Biochemist: What is the target, and where does the binder sit?

Structural biologist: It is an Acinetobacter DUF2147 domain-containing protein, possibly just one domain of it. The binder, an antibody Fv, covers several strands and nearby loops and helices. Every structure here is a model, and every binding outcome a prediction drawn from those models.

Biochemist: The target sequence is: MKFKRILMGIISSTIACGVFAAPEWKIISKSDNGFIFFLDTNSVTNVSEVGYRQNKQFWVKELVVDDLEQDGLGVGDYRLNLLWINCSDDTFGGKAIAEYKKQKNGTFKHESYDSRSGYEVRMDPIIPGSVGESFVSHVCP

The starting design, numbered sequentially along each chain, is: VH: EVQLVESGGGLVQPGGSLRLSCAASGFTLSGYAMSWVRQAPGKGLEWVSLIINEFFTSYADSVKGRFIISRDNSKNTLYLQMNSLRAEDTAVYYCARRGSGRAFDVWGQGTTVTVSS VL: DIQLTQSPSFLSASVGDRVTITCRASQGVGNLLAWYQQKPGKAPKLLIYGASNLQSGVPSRFSGSGSGTEFKLTISSLQPEDFATYYCQQPSIGKPPTFGQGTRLEIK

The two are predicted to dock like this:
Amino acid sequence: MKFKRILMGIISSTIACGVFAAPEWKIISKSDNGFIFFLDTNSVTNVSEVGYRQNKQFWVKELVVDDLEQDGLGVGDYRLNLLWINCSDDTFGGKAIAEYKKQKNGTFKHESYDSRSGYEVRMDPIIPGSVGESFVSHVCP
Amino acid sequence: EVQLVESGGGLVQPGGSLRLSCAASGFTLSGYAMSWVRQAPGKGLEWVSLIINEFFTSYADSVKGRFIISRDNSKNTLYLQMNSLRAEDTAVYYCARRGSGRAFDVWGQGTTVTVSS
Amino acid sequence: DIQLTQSPSFLSASVGDRVTITCRASQGVGNLLAWYQQKPGKAPKLLIYGASNLQSGVPSRFSGSGSGTEFKLTISSLQPEDFATYYCQQPSIGKPPTFGQGTRLEIK
Repeated sequence: MKFKRILMGIISSTIACGVFAAPEWKIISKSDNGFIFFLDTNSVTNVSEVGYRQNKQFWVKELVVDDLEQDGLGVGDYRLNLLWINCSDDTFGGKAIAEYKKQKNGTFKHESYDSRSGYEVRMDPIIPGSVGESFVSHVCP
Repeated sequence: EVQLVESGGGLVQPGGSLRLSCAASGFTLSGYAMSWVRQAPGKGLEWVSLIINEFFTSYADSVKGRFIISRDNSKNTLYLQMNSLRAEDTAVYYCARRGSGRAFDVWGQGTTVTVSS
Repeated sequence: DIQLTQSPSFLSASVGDRVTITCRASQGVGNLLAWYQQKPGKAPKLLIYGASNLQSGVPSRFSGSGSGTEFKLTISSLQPEDFATYYCQQPSIGKPPTFGQGTRLEIK
């Protein structure tokens, strides 16, 4: 349900404690395969779940900008990824993912959402030269 | 033109490990969600694992904790690391590309894994 | 997990026959359902995606219909090359993808 934080940010604006600011998307990487990755700099926080507090959590937008790749997504469609990162051992994993498809009227249709329990998040080593390395440099001290 | 070629199958003892490879050509693998699907002898298709992007992977309960899907974008190659193999893992393993409607629109020819003492 | 049950499990039919295979899902899947054909010793081949969309290069005698929990694959005029096993697949909304158990189609 943390995926709905962006949608809930507007609804929760009247609640002072625990309310996140509106997203502030910063371009942090551009891939050869037609994606631009954005970090929501206002979403970076420590994981509050007991047993996982060593991890940071943040939202990443994965925007399709070229029609070179056709994973059922076209230009203007995007994924939102909720990521965990462990800055001590340079591992990261996906906590949740959602897909949005651009509509003719300029709005976005929520197409899918998948999330997992903390114990199911696989924390894998960050591969040098990958987009994951860009997140370390922006999220980790 | 668009092609997937699996390799790395073979005979392995229970408890052993094996790494499967899937070489993609005619498209950029990292732009697609990719999957492993297996088929035991005389049986139906069973989904094994999916990698959507560099951040999000998922696994069938039967392999969770034992199998690791990954890819190397510089080699345009998908991998399946299989650990703690069991007899019930014996199957032909296919790699598949996810396309429109989240359906698997490109498949390799498969590589055979046999787990036997 | 979403279970897919195909019926019939086995079907024998003649060239020229109209054939229908049914796939039932244990939960609603909207329109996200795919159909595959697999011939002995070969990889599966995508026929239909999104319940009713014909994949490029697939003969027009194949069609798909249905939504929610009940889906059908229809071959309007069976050809000798249609001897195969057919699988439905739901490609997940928040759950692992799953396949039906298969329907083996033999030509009389």

Do VH S to L at position 30 and F to E at position 56 leave affinity intact?

Structural biologist: No, predicted affinity drops sharply. VH S30 hydrogen-bonds to target N33, and VH F56 lies against target G94, A96, I97, D114 and R116. The variant has no reliable pose. Losing a hydroxyl or putting charge on a partly nonpolar patch could each be responsible.

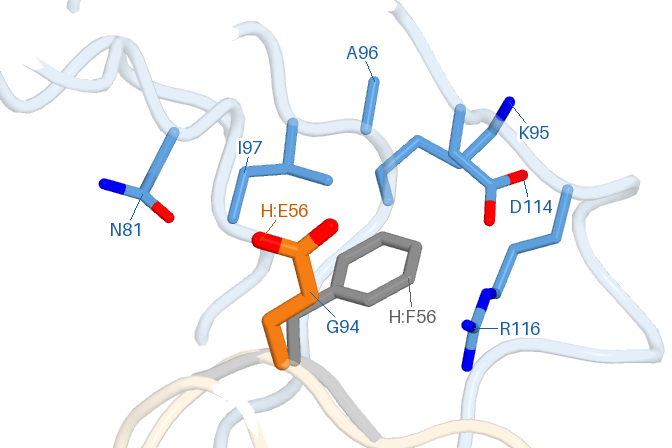
VH F to E at position 56, overlaid on the earlier pose near target A96, I97 and R116, with the old side chain gray, the new orange and target residues blue. Here and below, any dashes link polar atoms that lie close in one sampled model; a bond that most other predictions lack is treated as absent in the text.

Biochemist: How would you categorise VH F to N at position 55?

Structural biologist: Strongly affinity-reducing, by prediction. This CDR-H2 ring nestles among target F37, N81, L83, F92, V131 and F135. Small, polar asparagine presumably cannot fill that hydrophobic pocket, and no dependable pose emerges.

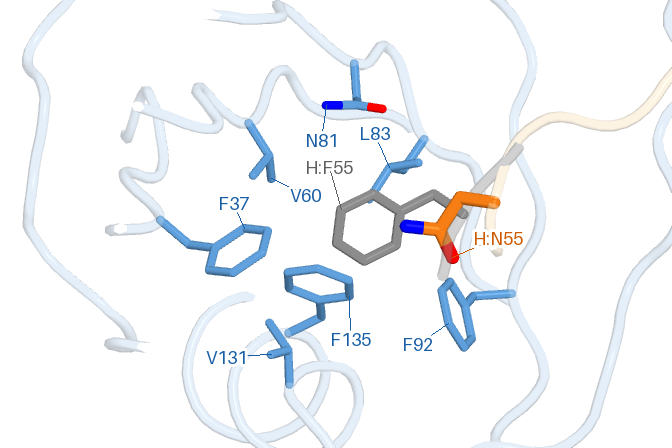
VH F to N at position 55, with target F37, L83, F92 and F135.

Biochemist: Would VH T to H at position 28 with G to Y at position 31 be preferred over the working design?

Structural biologist: No, the working design is predicted to bind better. In CDR-H1, Y31 reaches target N33, F35 and L68, which glycine at most grazes, but H28 gives up threonine's contact with target E69. VH S30, N53 and R98 also lose contacts, so the losses may outweigh the gains.

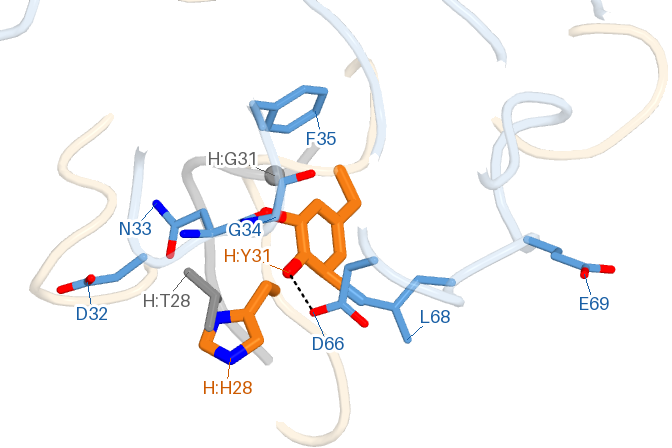
VH G to Y at position 31 and T to H at position 28, near target N33, F35 and E69.

Biochemist: Would you expect VH G to D at position 99 with VL G to R at position 94 to destabilise the complex?

Structural biologist: Yes, likely severely, and the model finds no convincing pose. The VH glycine skims target D71 and G72, the VL glycine target Y113 and D114. Aspartate might repel D71, or either side chain might lack room.

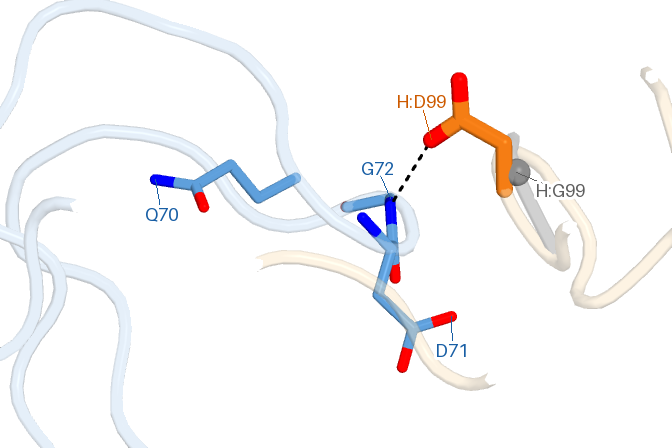
VH G to D at position 99, beside target Q70, D71 and G72.

Biochemist: With VH G to I at position 31 and R to F at position 98, would binding suffer?

Structural biologist: Yes, it is predicted to. VH I31 gains packing against target G34 and F35, but F98 makes no lasting contact, whereas arginine forms salt bridges with target D71 and E99. Removing that CDR-H3 charge is a plausible cause, though not an isolated one.

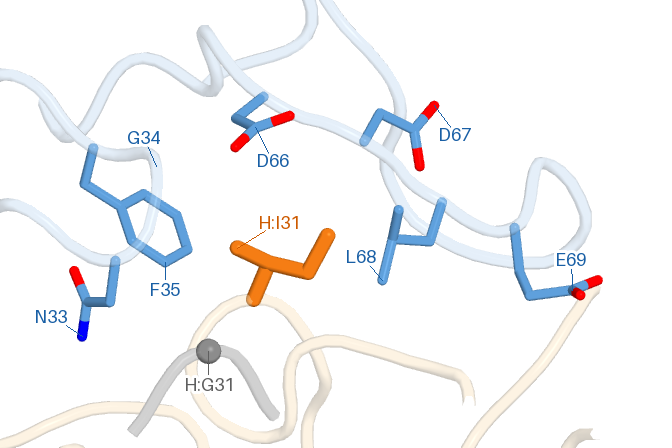
VH G to I at position 31, near target G34 and F35.

Biochemist: Do VH G to P at position 31 and R to Y at position 102 make a stronger binder?

Structural biologist: Yes, stronger in the prediction, and this becomes the working design. VH P31 rests on target N33. In CDR-H3, Y102 trades arginine's bonds to target E99 and S112 for packing and a hydrogen bond with E111. VH S30 loses its backbone bond to N33, and R98 its bridge to D71, so neither seems essential. Either edit could supply the gain.

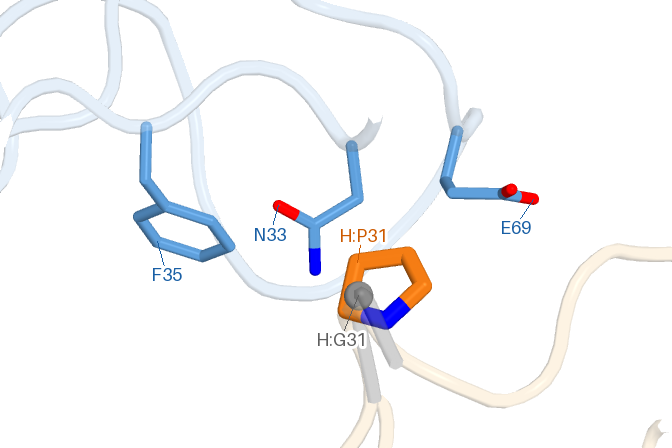
VH G to P at position 31, with target N33, F35 and E69.

Biochemist: Does affinity survive VH N to M at position 53 with F to D at position 56?

Structural biologist: No, predicted affinity falls steeply, with no trustworthy pose. Methionine cannot reproduce VH N53's hydrogen bonds to target E62 and N81, and aspartate removes the ring lying on target A96 and I97. Both may matter.

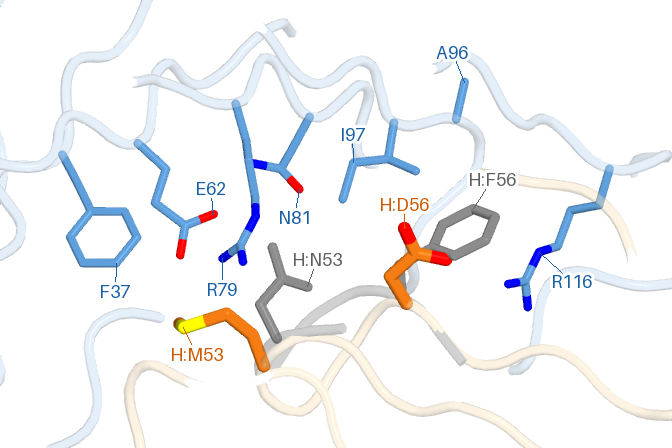
VH F to D at position 56 and N to M at position 53, overlaid on the earlier pose near target E62, N81 and I97.

Biochemist: Which category fits VH T to I at position 28 with N to S at position 53?

Structural biologist: Heavily affinity-reducing in the model, which cannot place the binder with confidence. VH T28 now only brushes target E69, so I suspect position 53: serine is probably too short to link target E62 and N81.

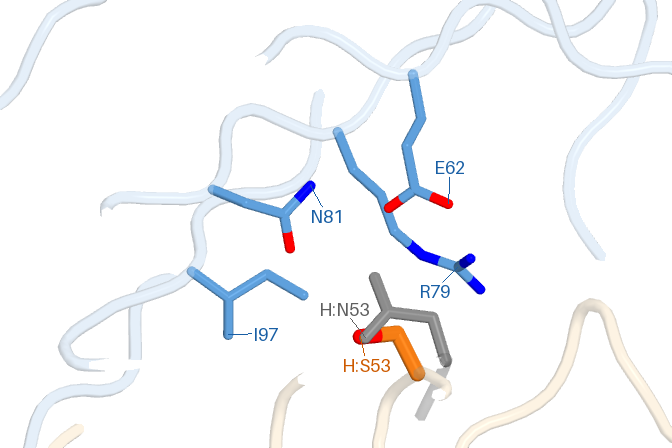
VH N to S at position 53, with target E62 and N81.

Biochemist: Would you prefer VH T to I at position 57 with S to L at position 58?

Structural biologist: No, the working design has better predicted binding. The backbone hydrogen bond from VH 57 to target R116 disappears, and both new side chains merely graze this charged area. Framework VH K64 also loses its salt bridge to target E120. New contacts from VH Y102 and VL I93 apparently do not compensate.

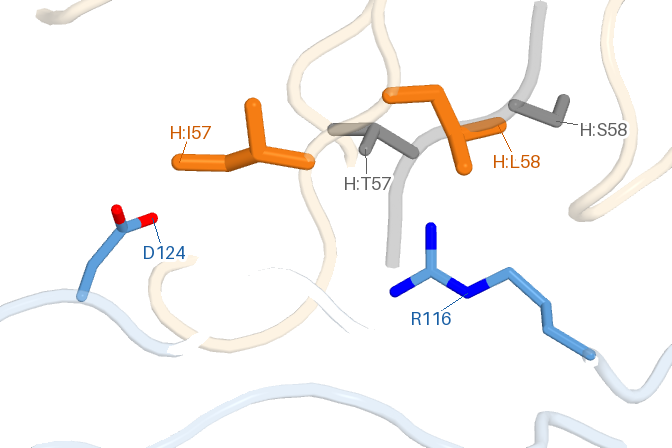
VH T to I at position 57 and S to L at position 58, near target R116 and D124.

Biochemist: Would VH S to R at position 100 destabilise the complex?

Structural biologist: No, stability likely stays about the same, and serine is kept. Arginine leans on target G72, which serine only skims, but finds no salt bridge, perhaps explaining the lack of benefit.

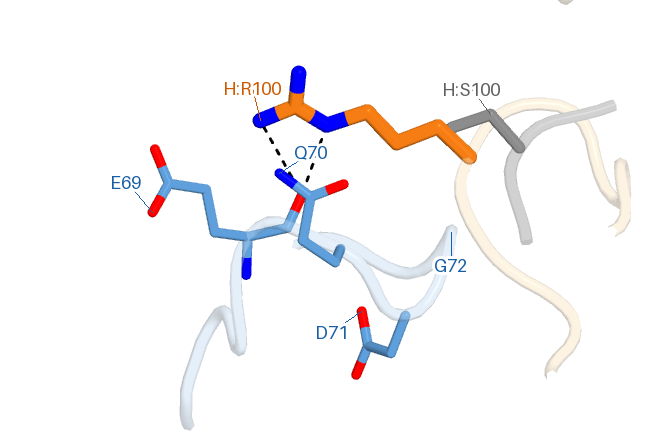
VH S to R at position 100, beside target D71 and G72.

Biochemist: Would binding suffer from VH D to E at position 105 with VL G to Y at position 94?

Structural biologist: Yes, modelled binding weakens. Neither acid at VH 105 holds a target contact. VL Y94 packs against target Y113, and VH P31, Y32 and R98 gain contacts too, so the contacts do not explain the decline.

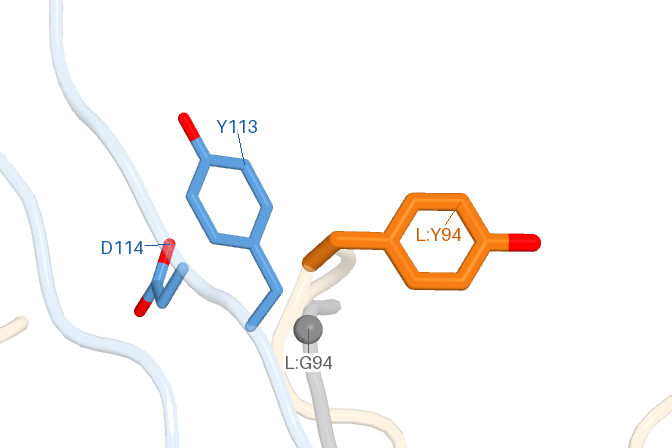
VL G to Y at position 94, beside target Y113 and D114.

Biochemist: Is the variant with only VL G to L at position 94 a stronger binder?

Structural biologist: No, it is predicted to be far weaker, although leucine adds packing against target I97 and D114. Since the arginine and tyrosine variants also fare worse, I infer that CDR-L3 needs glycine's small size or backbone freedom here.

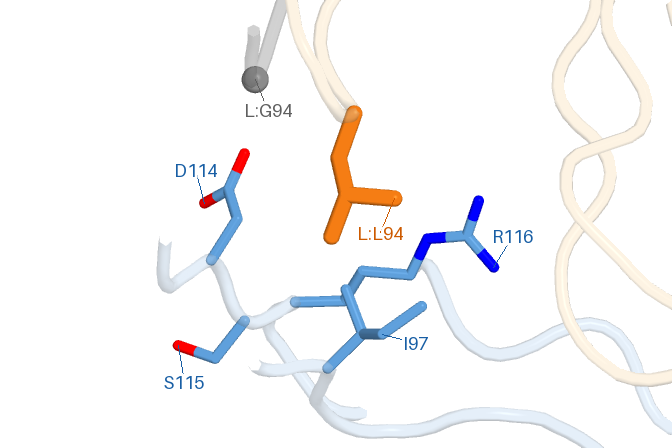
VL G to L at position 94, with the old binder overlaid on the new pose near target I97 and D114.

Biochemist: Do VH F to T at position 56 and VL I to F at position 93 preserve affinity?

Structural biologist: No, computed affinity drops greatly and the pose becomes uncertain. Threonine probably covers too little of the patch around target A96 and I97, though a ring replacing VL I93 against target S112 might also interfere.

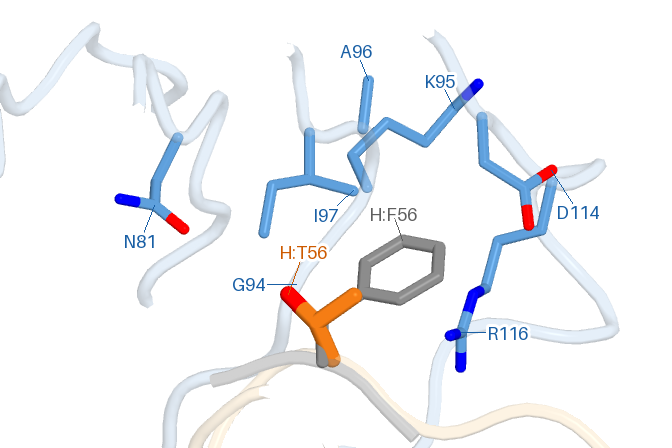
VH F to T at position 56, overlaid on the earlier pose near target A96, I97 and R116.

Biochemist: How do you classify VH F to R at position 56 alone?

Structural biologist: Strongly affinity-reducing, as predicted, with no settled pose. Arginine removes the ring and brings positive charge near target R116. Acidic and small replacements also accompany large losses, so aromatic packing seems the common requirement.

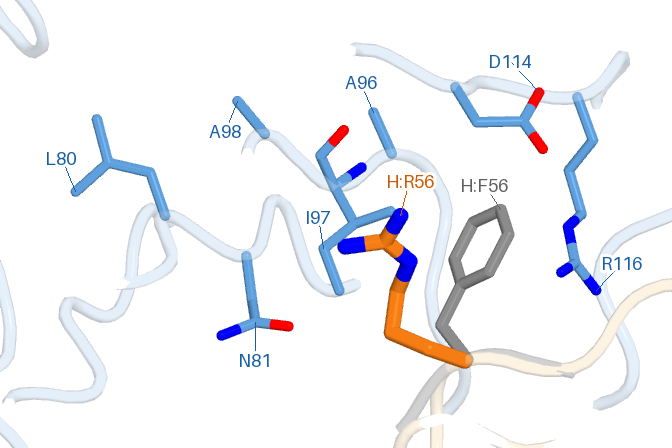
VH F to R at position 56, overlaid on the earlier pose near target I97, D114 and R116.

Biochemist: Would VH P to R at position 31 be preferred?

Structural biologist: Yes, it is predicted to bind better and becomes the working design. Where proline packs only against target N33, arginine forms salt bridges with D66 and D71, hydrogen-bonds to the N33 and D66 backbones, and lies along F35 and E69. VH S30 regains its backbone bond, although VL I93 leaves target S112. A long, positive side chain appears to suit this acidic loop.

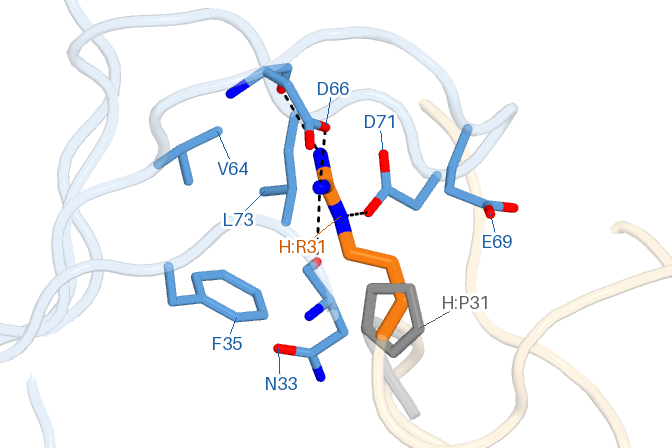
VH P to R at position 31, with target N33, F35, D66 and D71.

Biochemist: Would you expect VH F to Y at position 56 with T to D at position 57 to destabilise the complex?

Structural biologist: No, it is likely stabilised, and both edits join the working design. VH Y56 keeps most of the ring's packing and adds a hydrogen bond to target D114. VH D57 retains the backbone bond to target R116 and adds salt bridges with R116 and R122. Both look helpful, but their contributions cannot be separated.

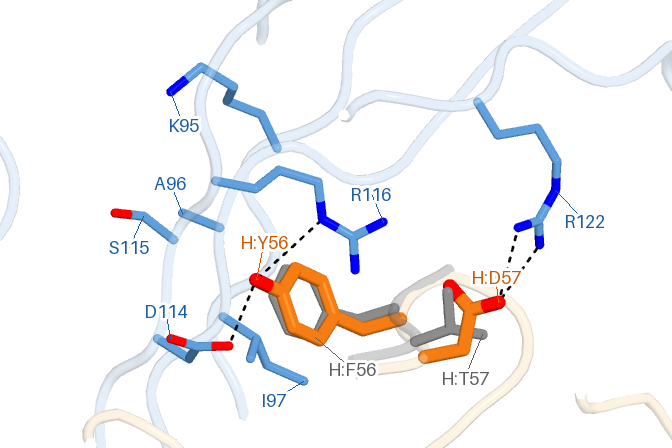
VH F to Y at position 56 and T to D at position 57, with target D114, R116 and R122.

Biochemist: Would binding suffer with VH I to V at position 52 and VL I to L at position 93?

Structural biologist: No, predicted binding holds roughly steady, and neither edit is kept. VH V52 still packs against target R79 and I97. VL L93 keeps target D114 but loses S112, which isoleucine again contacts in the working design. These conservative swaps seem tolerated.

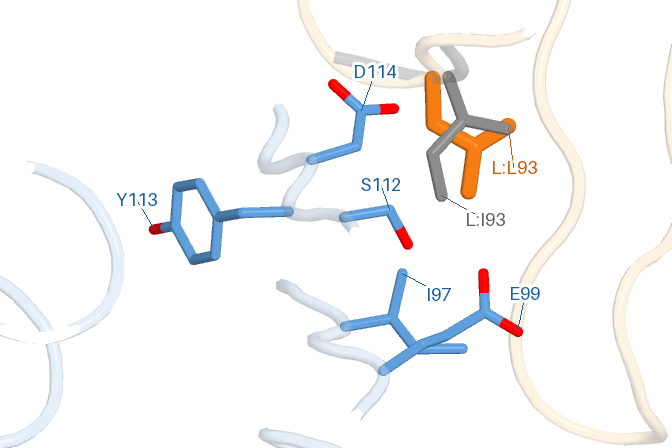
VL I to L at position 93, near target S112 and D114.

Biochemist: Which design comes out best overall?

Structural biologist: The one carrying VH R31, Y56, D57 and Y102, with VL unchanged. It has a confidently modelled interface and far better predicted binding than the start.

Its sequence is: VH: EVQLVESGGGLVQPGGSLRLSCAASGFTLSRYAMSWVRQAPGKGLEWVSLIINEFYDSYADSVKGRFIISRDNSKNTLYLQMNSLRAEDTAVYYCARRGSGYAFDVWGQGTTVTVSS VL: DIQLTQSPSFLSASVGDRVTITCRASQGVGNLLAWYQQKPGKAPKLLIYGASNLQSGVPSRFSGSGSGTEFKLTISSLQPEDFATYYCQQPSIGKPPTFGQGTRLEIK

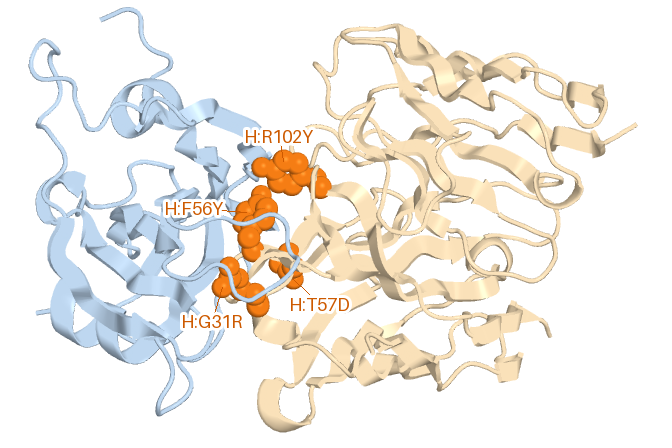
The whole final complex, target pale blue and binder pale orange, with side chains that differ from the start as orange spheres.

Biochemist: What does this target want from a binder?

Structural biologist: The predictions favor an aromatic CDR-H2 core: phenylalanine at VH 55 in the hydrophobic pocket, and tyrosine or phenylalanine at VH 56 over target A96 and I97. Beside it, VH N53 bonds to target E62 and N81.

Around that core they favor complementary charge: VH R31 for target D66 and D71, VH R98 for E99, and VH D57 for R116 and R122. VH Y102 against target E111 also fits, though support for positions 53, 57, 98 and 102 comes only from paired edits. They disfavor losing either CDR-H2 ring, placing aliphatic bulk at VH 57 and 58 together, or replacing the glycine at VL 94, even when the replacement adds contacts.